The target is a DUF2188 domain-containing protein from Luteimonas.

Target sequence: MSGSILRLLRSGGGWQLLDGETPIFWFPERAKGLEIAQLMAEARALNHGEPVTVQAQTDDGELETLATPGVA

Starting antibody Fv, with heavy (HC) and light (LC) chains each numbered sequentially: VH: QITLKESGPTLVKPTQTLTLTCTFSGFSLATNTFVASWIRQPPGKALEWLASIASDDDKDNNPSLKSRLTVTKDTSKNQVVLTMTNMDPVDTATYYCARIEHNPFGIIGMGIWGQGTLVTVSS VL: DIQMTQSPSSLSTSVGDRVTITCRASQDISNYLAWYQQKPGKAPKLLIYAADNLYSGVASRFSGSGSGTDFTFTISSLQPEDVATYFCQQEYTETVTFGQGTKLEIK

Co-folded model of the target and the binder:
């Protein structure tokens, strides 16, 4: 089973990054949210070797799973 | 001190296109990330969100009005622009622009509003 | 769209009284709920964010509570300057919606 999940969701015209169910950052821009999420996923993979799932909301409201660096 | 000011026509005829401009002072749209929103309020009625635009041109429109609304930005003029087509007397309202506030953890809300501009749609 | 329903639609009470206004969301919006005050001829003023946090510069007699679908806004001791219309607003999704408003008057 996956260890941790980072989600980037639409919220009020911007993007909320969640660590599990915990809000940690909000961004006006999606690309910045994705950048931070990927950096966090990379750091966790290097430090603990645990899988990190990065998900982001698409234009139609669905969740898309993104490639997770450092985890095969 | 950050201020927002709406400008544009105060009287529009039915079927015409409305263009409103929100000018930011004390905050550069060219160098900052942001989300700006347009909201309207018919006299004595509830607030209705119209559209939002982010600094990367990501946009959201109220689905009940979606084909009538265009929101753009002109960072060289420090402005956000709303265009609304096919105006009708029911669109008579005070139109506001606002900036979304946030803290490190999440959204706060519309913390900074313009003074509003009344647009009357009448024959 | 997430519908926001406020109750009551209007309220008349005395200076010093406790005022309670409720807001119900048509679906779970977690704590993504803000409260605004609007005086005639003025733009709305943000009072409460994330359901229960006081916005900067807002008097401590104002408070909020709730999560999920049911939210409450409270004025602990009504002051004359609190005569206004109050709105709730969800920001859970990109399609922002407001409650219909509660008009507060003094007897």
């Amino acid at each position: 089973m996956s260890g941790s999940i980072l989600r980037l969701l639409r919220s009020g015209g911007g993007w909320q990054l969640l660590d599990g169910e915990t809000p940690i950052f909000w961004f006006p821009e999606r690309a910045k949210g994705l950048e931070i999420a990927q950096l966090m996923a990379e750091a966790r993979a290097l430090n603990h070797g645990e899988p990190v799932t990065v998900q982001a909301q698409t234009d139609d409201g669905e969740l898309e799973t993104l490639a997770t660096p450092g985890v095969a | 001190q950050i201020t927002l000011k709406e400008s544009g026509p105060t009287l529009v005829k039915p079927t015409q296109t409305l263009t409103l401009t929100c000018t930011f002072s004390g905050f550069s749209l060219a160098t900052n990330t942001f989300v700006a929103s347009w909201i309207r309020q018919p006299p004595g009625k509830a607030l209705e969100w119209l559209a939002s635009i982010a600094s990367d041109d990501d946009k959201d429109n109220n689905p009940s009005l979606k084909s009538r609304l265009t929101v753009t930005k002109d960072t060289s003029k420090n402005q956000v622009v709303l265009t609304m087509t096919n105006m009708d007397p029911v669109d008579t309202a005070t139109y506001y622009c606002a900036r979304i506030e946030h803290n490190p953890f999440g959204i706060i809300g519309m913390g900074i509003w313009g003074q509003g501009t009344l647009v009357t749609v009448s024959s | 769209d997430i519908q926001m329903t406020q109750s009551p639609s209007s309220l008349s009470t005395s200076v010093g009284d406790r005022v309670t206004i409720t807001c119900r969301a048509s679906q779970d919006i977690s704590n993504y709920l803000a409260w605004y005050q609007q005086k005639p001829g003025k733009a709305p003023k943000l009072l409460i964010y994330a359901a229960d946090n006081l916005y900067s510069g807002v008097a401590s007699r104002f408070s909020g509570s709730g999560s999920g679908t049911d939210f409450t806004f409270t004025i602990s001791s009504l002051q004359p300057e609190d005569v206004a219309t109050y709105f709730c607003q969800q920001e859970y999704t990109e399609t922002v919606t407001f409650g219909q408003g509660t008009k507060l008057e003094i007897k």

All structures and effects on binding below are computed rather than measured, so they may not hold in the lab.

## HC 102 and 103

What do HC p.His102Trp and HC p.Asn103Arg do in CDR-H3? Predicted binding is much stronger, and this mutant becomes the working design.

HC His102 rests against target Trp26, and the larger tryptophan ring reaches target Pro28 as well. HC Asn103 has no steady contact, while the arginine just grazes target Trp26. Elsewhere, LC Tyr32 settles against target Gln16 and LC Val96 against target Gly12. Aromatic rings pair well with proline, but the mutations arrive together, so neither can claim the gain alone.

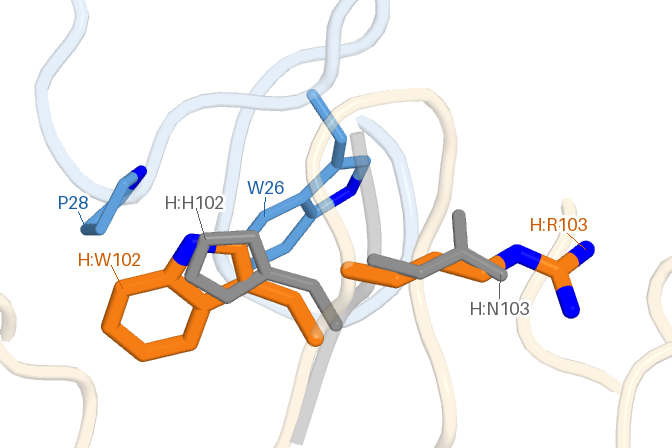
HC p.His102Trp and HC p.Asn103Arg beside target Trp26 and Pro28, with old side chains in gray, new ones in orange and target residues in blue. These views use one predicted model apiece and draw its polar contacts as dashes; the description keeps to bonds found in a majority of the models.

## HC 100 and 104

How does the same loop take HC p.Ile100Leu with HC p.Pro104Asp? The pair is predicted to destabilize the complex greatly and is dropped.

The contacts don't explain why. Leucine meets target Trp26 as isoleucine does, and aspartate keeps proline's backbone hydrogen bond to that residue. Possibly the loop needs proline's rigidity, or a charge sits poorly beside an aromatic patch.

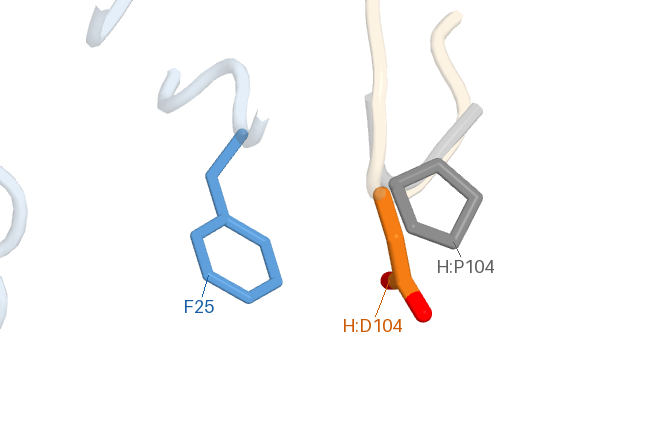
HC p.Pro104Asp beside target Phe25.

## HC 60

What happens when HC p.Asp60Tyr swaps a charge for a ring in CDR-H2? It is predicted to stabilize the complex and joins the working design.

The aspartate forms a salt bridge with target Arg10. Tyrosine gives that up, but lies against both Arg10 and target Asp59 and hydrogen bonds to the latter's backbone. LC Glu94 gains a hydrogen bond to target Gln57, while LC Thr93 loses its backbone bond to target Gly12. The broader contact seems to outweigh the lost charge pair.

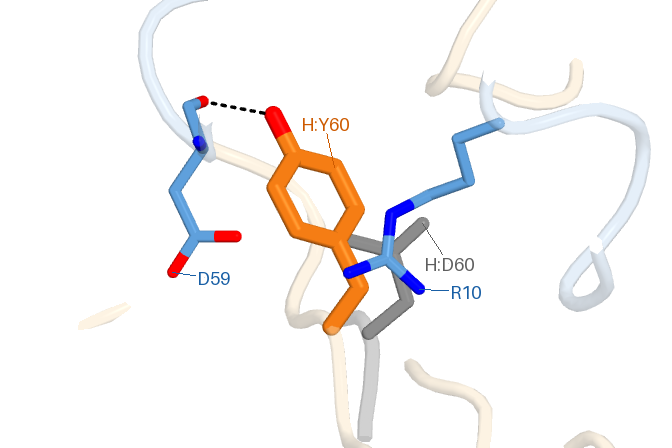
HC p.Asp60Tyr with target Arg10 and Asp59.

## HC 107 and LC 91

Do the conservative mutations HC p.Ile107Leu and LC p.Glu91Asp matter? Together they are predicted to be harmless but no help, so the working design stays.

In CDR-H3, leucine keeps isoleucine's contact with target Trp26 but loses target Gly12. In CDR-L3, aspartate retains the backbone hydrogen bond to target Ser11 and adds one to Gly12. Its neighbors gain backbone bonds too, while hydrogen bonds to target Gln16 and Gln57 are lost. The changes may simply cancel.

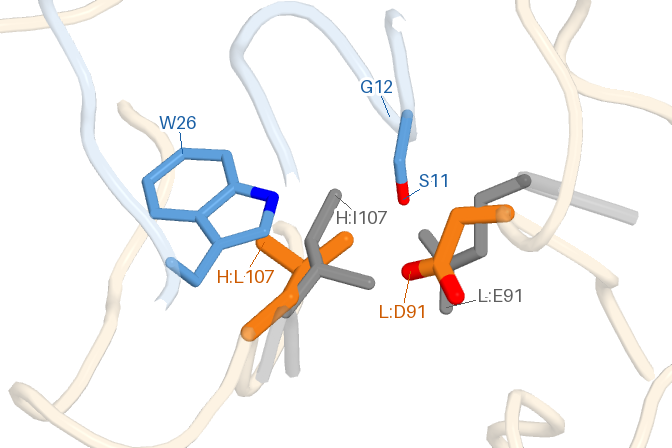
HC p.Ile107Leu and LC p.Glu91Asp with target Ser11, Gly12 and Trp26.

## HC 58 and LC 96

What about HC p.Asp58Trp in CDR-H2 with LC p.Val96Thr in CDR-L3? Predicted binding is weaker, and neither is kept.

HC Asp58 makes a salt bridge with target Arg10 and a hydrogen bond to target Trp15. Tryptophan spreads across target Arg10, Trp15, Arg30 and Asp59 but makes neither polar link. The more polar threonine also loses valine's contact with target Gly12. Either loss could account for the result.

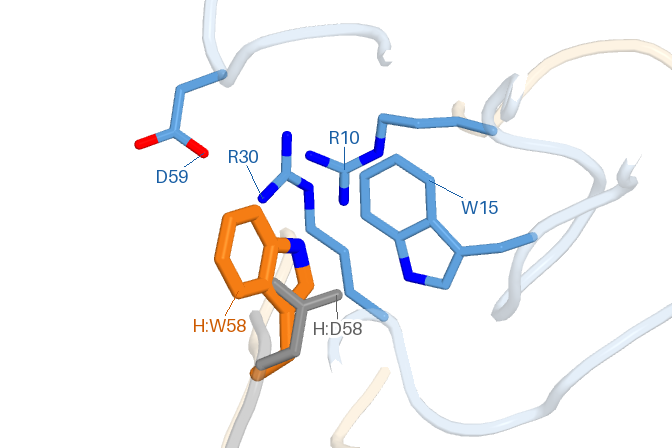
HC p.Asp58Trp among target Arg10, Trp15, Arg30 and Asp59.

## HC 100

How does a much larger CDR-H3 side chain fare in HC p.Ile100Trp? This mutation is predicted to be harmful, so isoleucine stays.

Isoleucine sits against target Trp26, whereas tryptophan contacts target Gly12 and Gly13 instead. A glycine loop offers little nonpolar surface, so it is probably a poor exchange for the Trp26 ring.

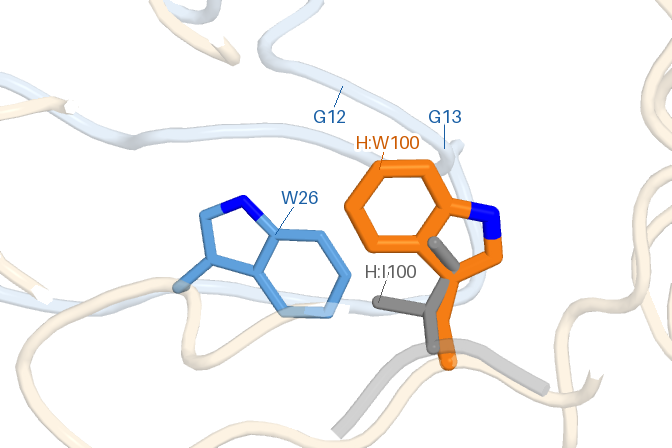
HC p.Ile100Trp with target Gly12, Gly13 and Trp26.

## HC 35 and 58

What if HC p.Asp58Trp comes with HC p.Val35Glu in CDR-H1? Predicted binding is far weaker, and the mutant is discarded.

In the working design, HC Val35 nestles against target Gly13 and Pro28, and HC Asp58 bonds to target Arg10 and Trp15. The mutant cannot be placed reliably on the target, so its contacts are unknown. A charge in valine's nonpolar spot may add to the cost of removing the aspartate.

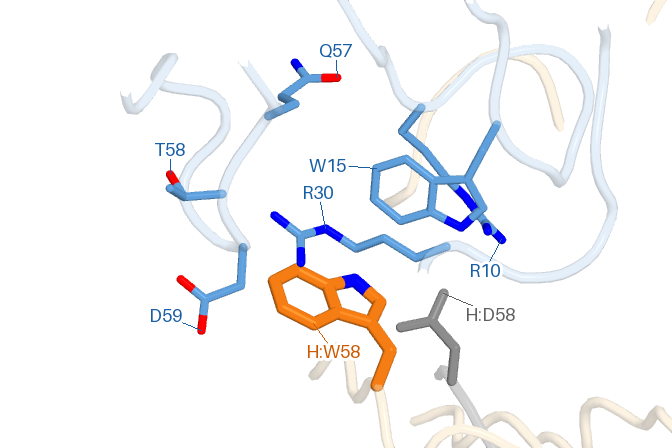
HC p.Asp58Trp with target Arg10, Trp15, Arg30, Gln57, Thr58 and Asp59.

## LC 92 and 96

How does CDR-L3 respond to LC p.Tyr92Leu and LC p.Val96Leu? The leucines are predicted to be very harmful together and are left behind.

LC Tyr92 only brushes target Arg10 and Ser11, while LC Val96 touches target Gly12. The mutant's modelled position is too uncertain to show what replaces these contacts. Leucine might crowd the glycine loop, or the tyrosine might help shape CDR-L3.

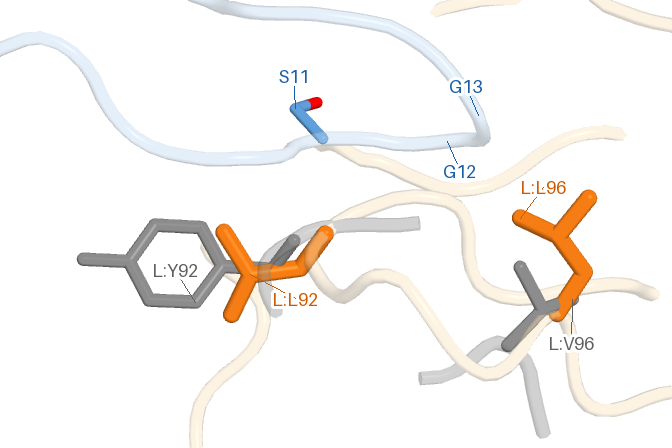
LC p.Tyr92Leu and LC p.Val96Leu with target Ser11, Gly12 and Gly13.

## HC 55 and LC 32

What comes of HC p.Ser55Lys in CDR-H2 and LC p.Tyr32His in CDR-L1? They are predicted to destabilize the complex severely, so the working design is unchanged.

HC Ser55 hydrogen bonds to target Glu29, and LC Tyr32 to target Gln16. Both replacements lose these bonds and make only glancing contact. Hydrogen bonds from HC Asp56, HC Phe105 and LC Glu94 go too. Lysine complements Glu29 in charge, but may be too long for serine's place.

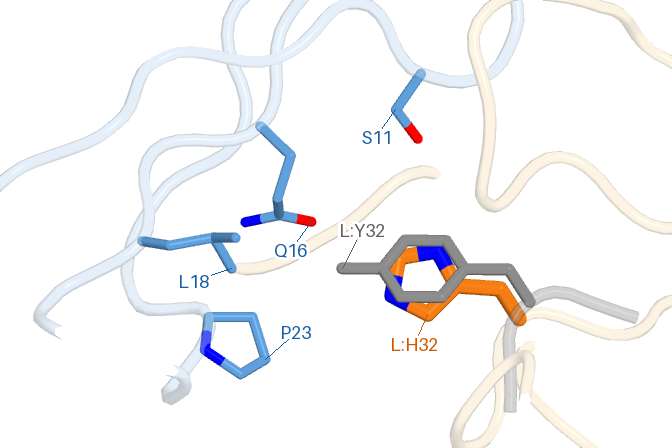
LC p.Tyr32His with target Ser11, Gln16, Leu18 and Pro23.

## HC 60 and 102

Where does the reversion HC p.Tyr60Asp lead when combined with HC p.Trp102Tyr? It leads to weaker predicted binding, and neither mutation is adopted.

Aspartate recovers the salt bridge with target Arg10 but gives up target Asp59. Tyrosine at HC 102 touches target Trp26 and Pro28, just as tryptophan does. Given the earlier single mutant at HC 60, the reversion is the likelier cause.

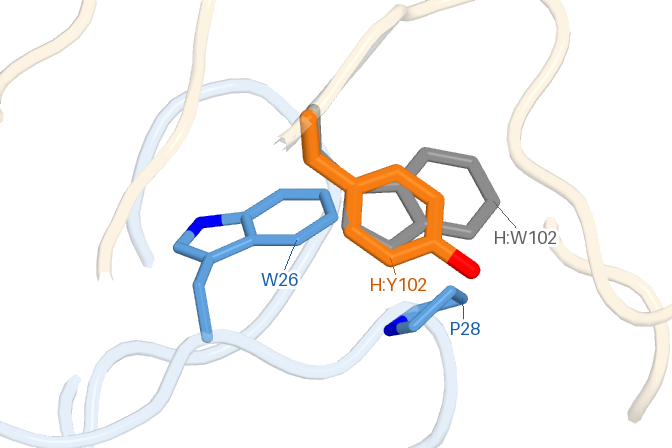
HC p.Trp102Tyr beside target Trp26 and Pro28.

## HC 55 and 60

What do the positive charges of HC p.Ser55Arg and HC p.Tyr60Arg bring to CDR-H2? The pair is predicted to be very harmful and is set aside.

Like lysine before it, arginine at HC 55 loses serine's hydrogen bond and hardly meets target Glu29. At HC 60, arginine keeps the bond to the backbone of target Asp59 but puts a positive charge beside target Arg10. Poor fit and repulsion may both contribute.

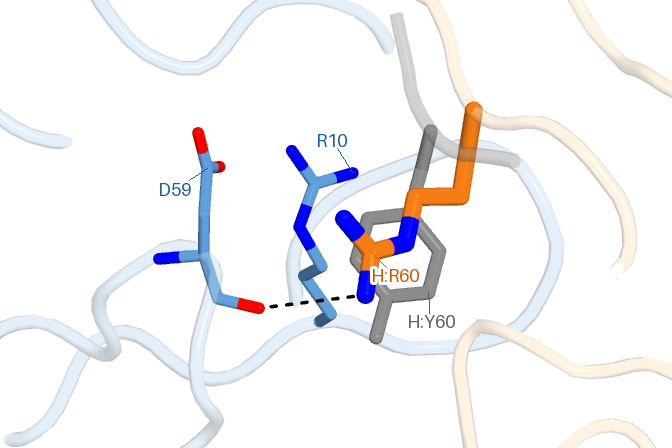
HC p.Tyr60Arg with target Arg10 and Asp59.

## HC 102

What does restoring the original histidine with HC p.Trp102His do? Predicted binding is about the same, and the working design keeps tryptophan.

In this background the smaller ring also reaches both target Trp26 and Pro28. That suggests the first mutant's gain owes more to HC Arg103 than its faint contact implies, perhaps through the shape of the loop, although the arginine is never tested alone.

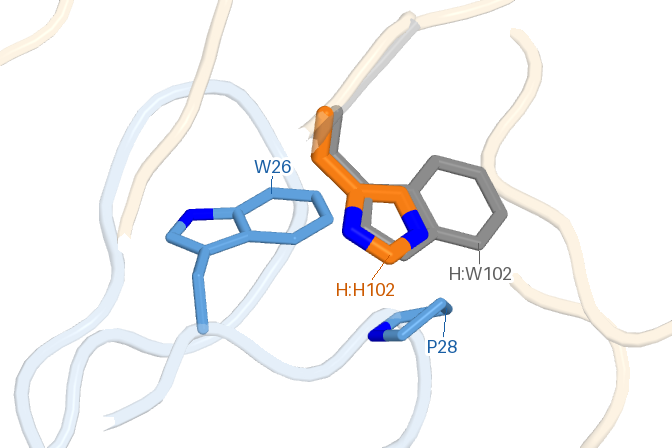
HC p.Trp102His beside target Trp26 and Pro28.

## HC 56 and LC 91

How does replacing two acids, through HC p.Asp56Arg and LC p.Glu91His, turn out? Predicted binding is much weaker, so both acids stay.

HC Asp56 lies close to the like charge of target Glu29, yet makes hydrogen bonds with Glu29 and the backbone of target Arg30. Arginine still touches Glu29 but loses those bonds. Histidine at LC 91 keeps the backbone bond to target Ser11 and adds one to Gly12. The visible losses point toward HC 56, though the histidine could share the blame.

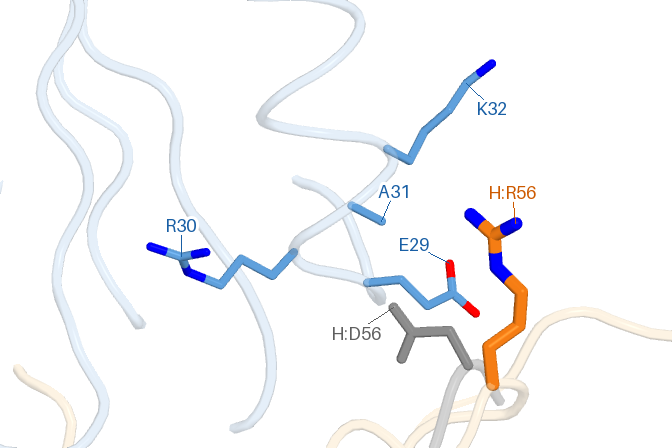
HC p.Asp56Arg with target Glu29, Arg30, Ala31 and Lys32.

## HC 33 and LC 91

What is the effect of HC p.Thr33Glu in CDR-H1 together with LC p.Glu91Asp? The pair is predicted to be helpful, and both enter the working design.

Threonine only skims target Pro28 and Glu29, whereas the longer glutamate lies against both despite sharing Glu29's charge. HC Ser55 also sits more snugly against Glu29, and LC Asp91 keeps the backbone bond to target Ser11. Closer packing may outweigh the repulsion, but neither mutation is isolated.

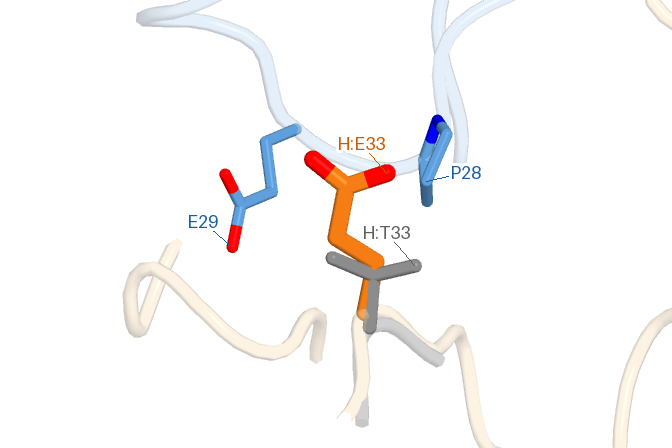
HC p.Thr33Glu beside target Pro28 and Glu29.

## HC 58 and 104

How do HC p.Asp58Tyr and HC p.Pro104Val fare? They are predicted to destabilize the complex markedly and are not carried forward.

Tyrosine hydrogen bonds to target Arg10 and Asp59, but lacks aspartate's salt bridge and its bond to target Trp15. HC Tyr60 also slips off Asp59. Valine retains the backbone bond to target Trp26 and adds contact with Phe25. The new contacts apparently cannot make up for losing the charge, the proline's rigidity or both.

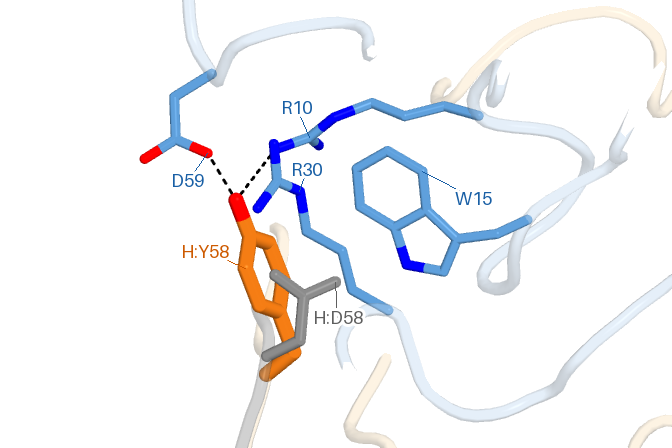
HC p.Asp58Tyr among target Arg10, Trp15, Arg30 and Asp59.

## What this target wants

The best design carries HC p.Thr33Glu, HC p.Asp60Tyr, HC p.His102Trp, HC p.Asn103Arg and LC p.Glu91Asp. Its predicted binding is much stronger than the starting antibody's, and its interface is modelled with confidence.

Its sequence: VH: QITLKESGPTLVKPTQTLTLTCTFSGFSLATNEFVASWIRQPPGKALEWLASIASDDDKYNNPSLKSRLTVTKDTSKNQVVLTMTNMDPVDTATYYCARIEWRPFGIIGMGIWGQGTLVTVSS VL: DIQMTQSPSSLSTSVGDRVTITCRASQDISNYLAWYQQKPGKAPKLLIYAADNLYSGVASRFSGSGSGTDFTFTISSLQPEDVATYFCQQDYTETVTFGQGTKLEIK

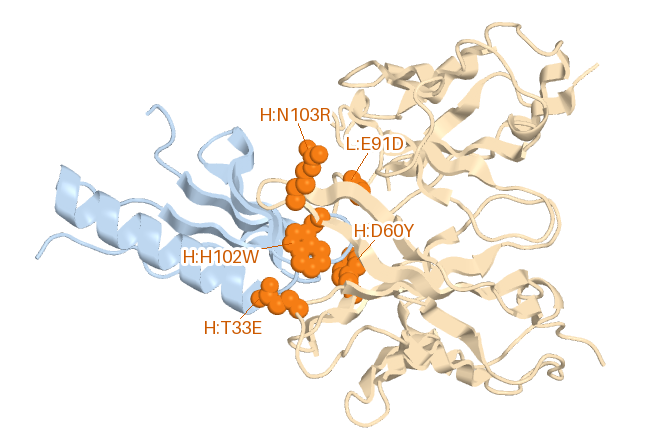
The whole final complex, with the target in pale blue, the binder in pale orange and side chains that differ from the start as orange spheres.

Around target Trp26 and Pro28, the predictions favor a largely nonpolar surface made of HC Val35, Ile100, Pro104 and Ile107, with a ring at HC 102. Tryptophan and histidine serve about equally there, alongside HC Arg103. Tryptophan at HC 100 is disfavored.

Near target Arg10, they favor aspartate at HC 58 for its salt bridge and tyrosine at HC 60 for its reach to target Asp59. At target Glu29, fit appears to matter more than opposite charge. The short hydrogen bonding residues HC Ser55 and Asp56 are preferred, and even a glutamate is accommodated at HC 33. On the light chain, the favored set is Tyr32 against target Gln16, Val96 against target Gly12, and Asp91 with its backbone bond to target Ser11.

The remaining cautions come from paired mutations, so individual blame is uncertain. The predictions argue against long basic side chains at HC 55, 56 and 60, aromatics at HC 58 and glutamate at HC 35, and against replacing HC Pro104 or LC Tyr32, Tyr92 and Val96.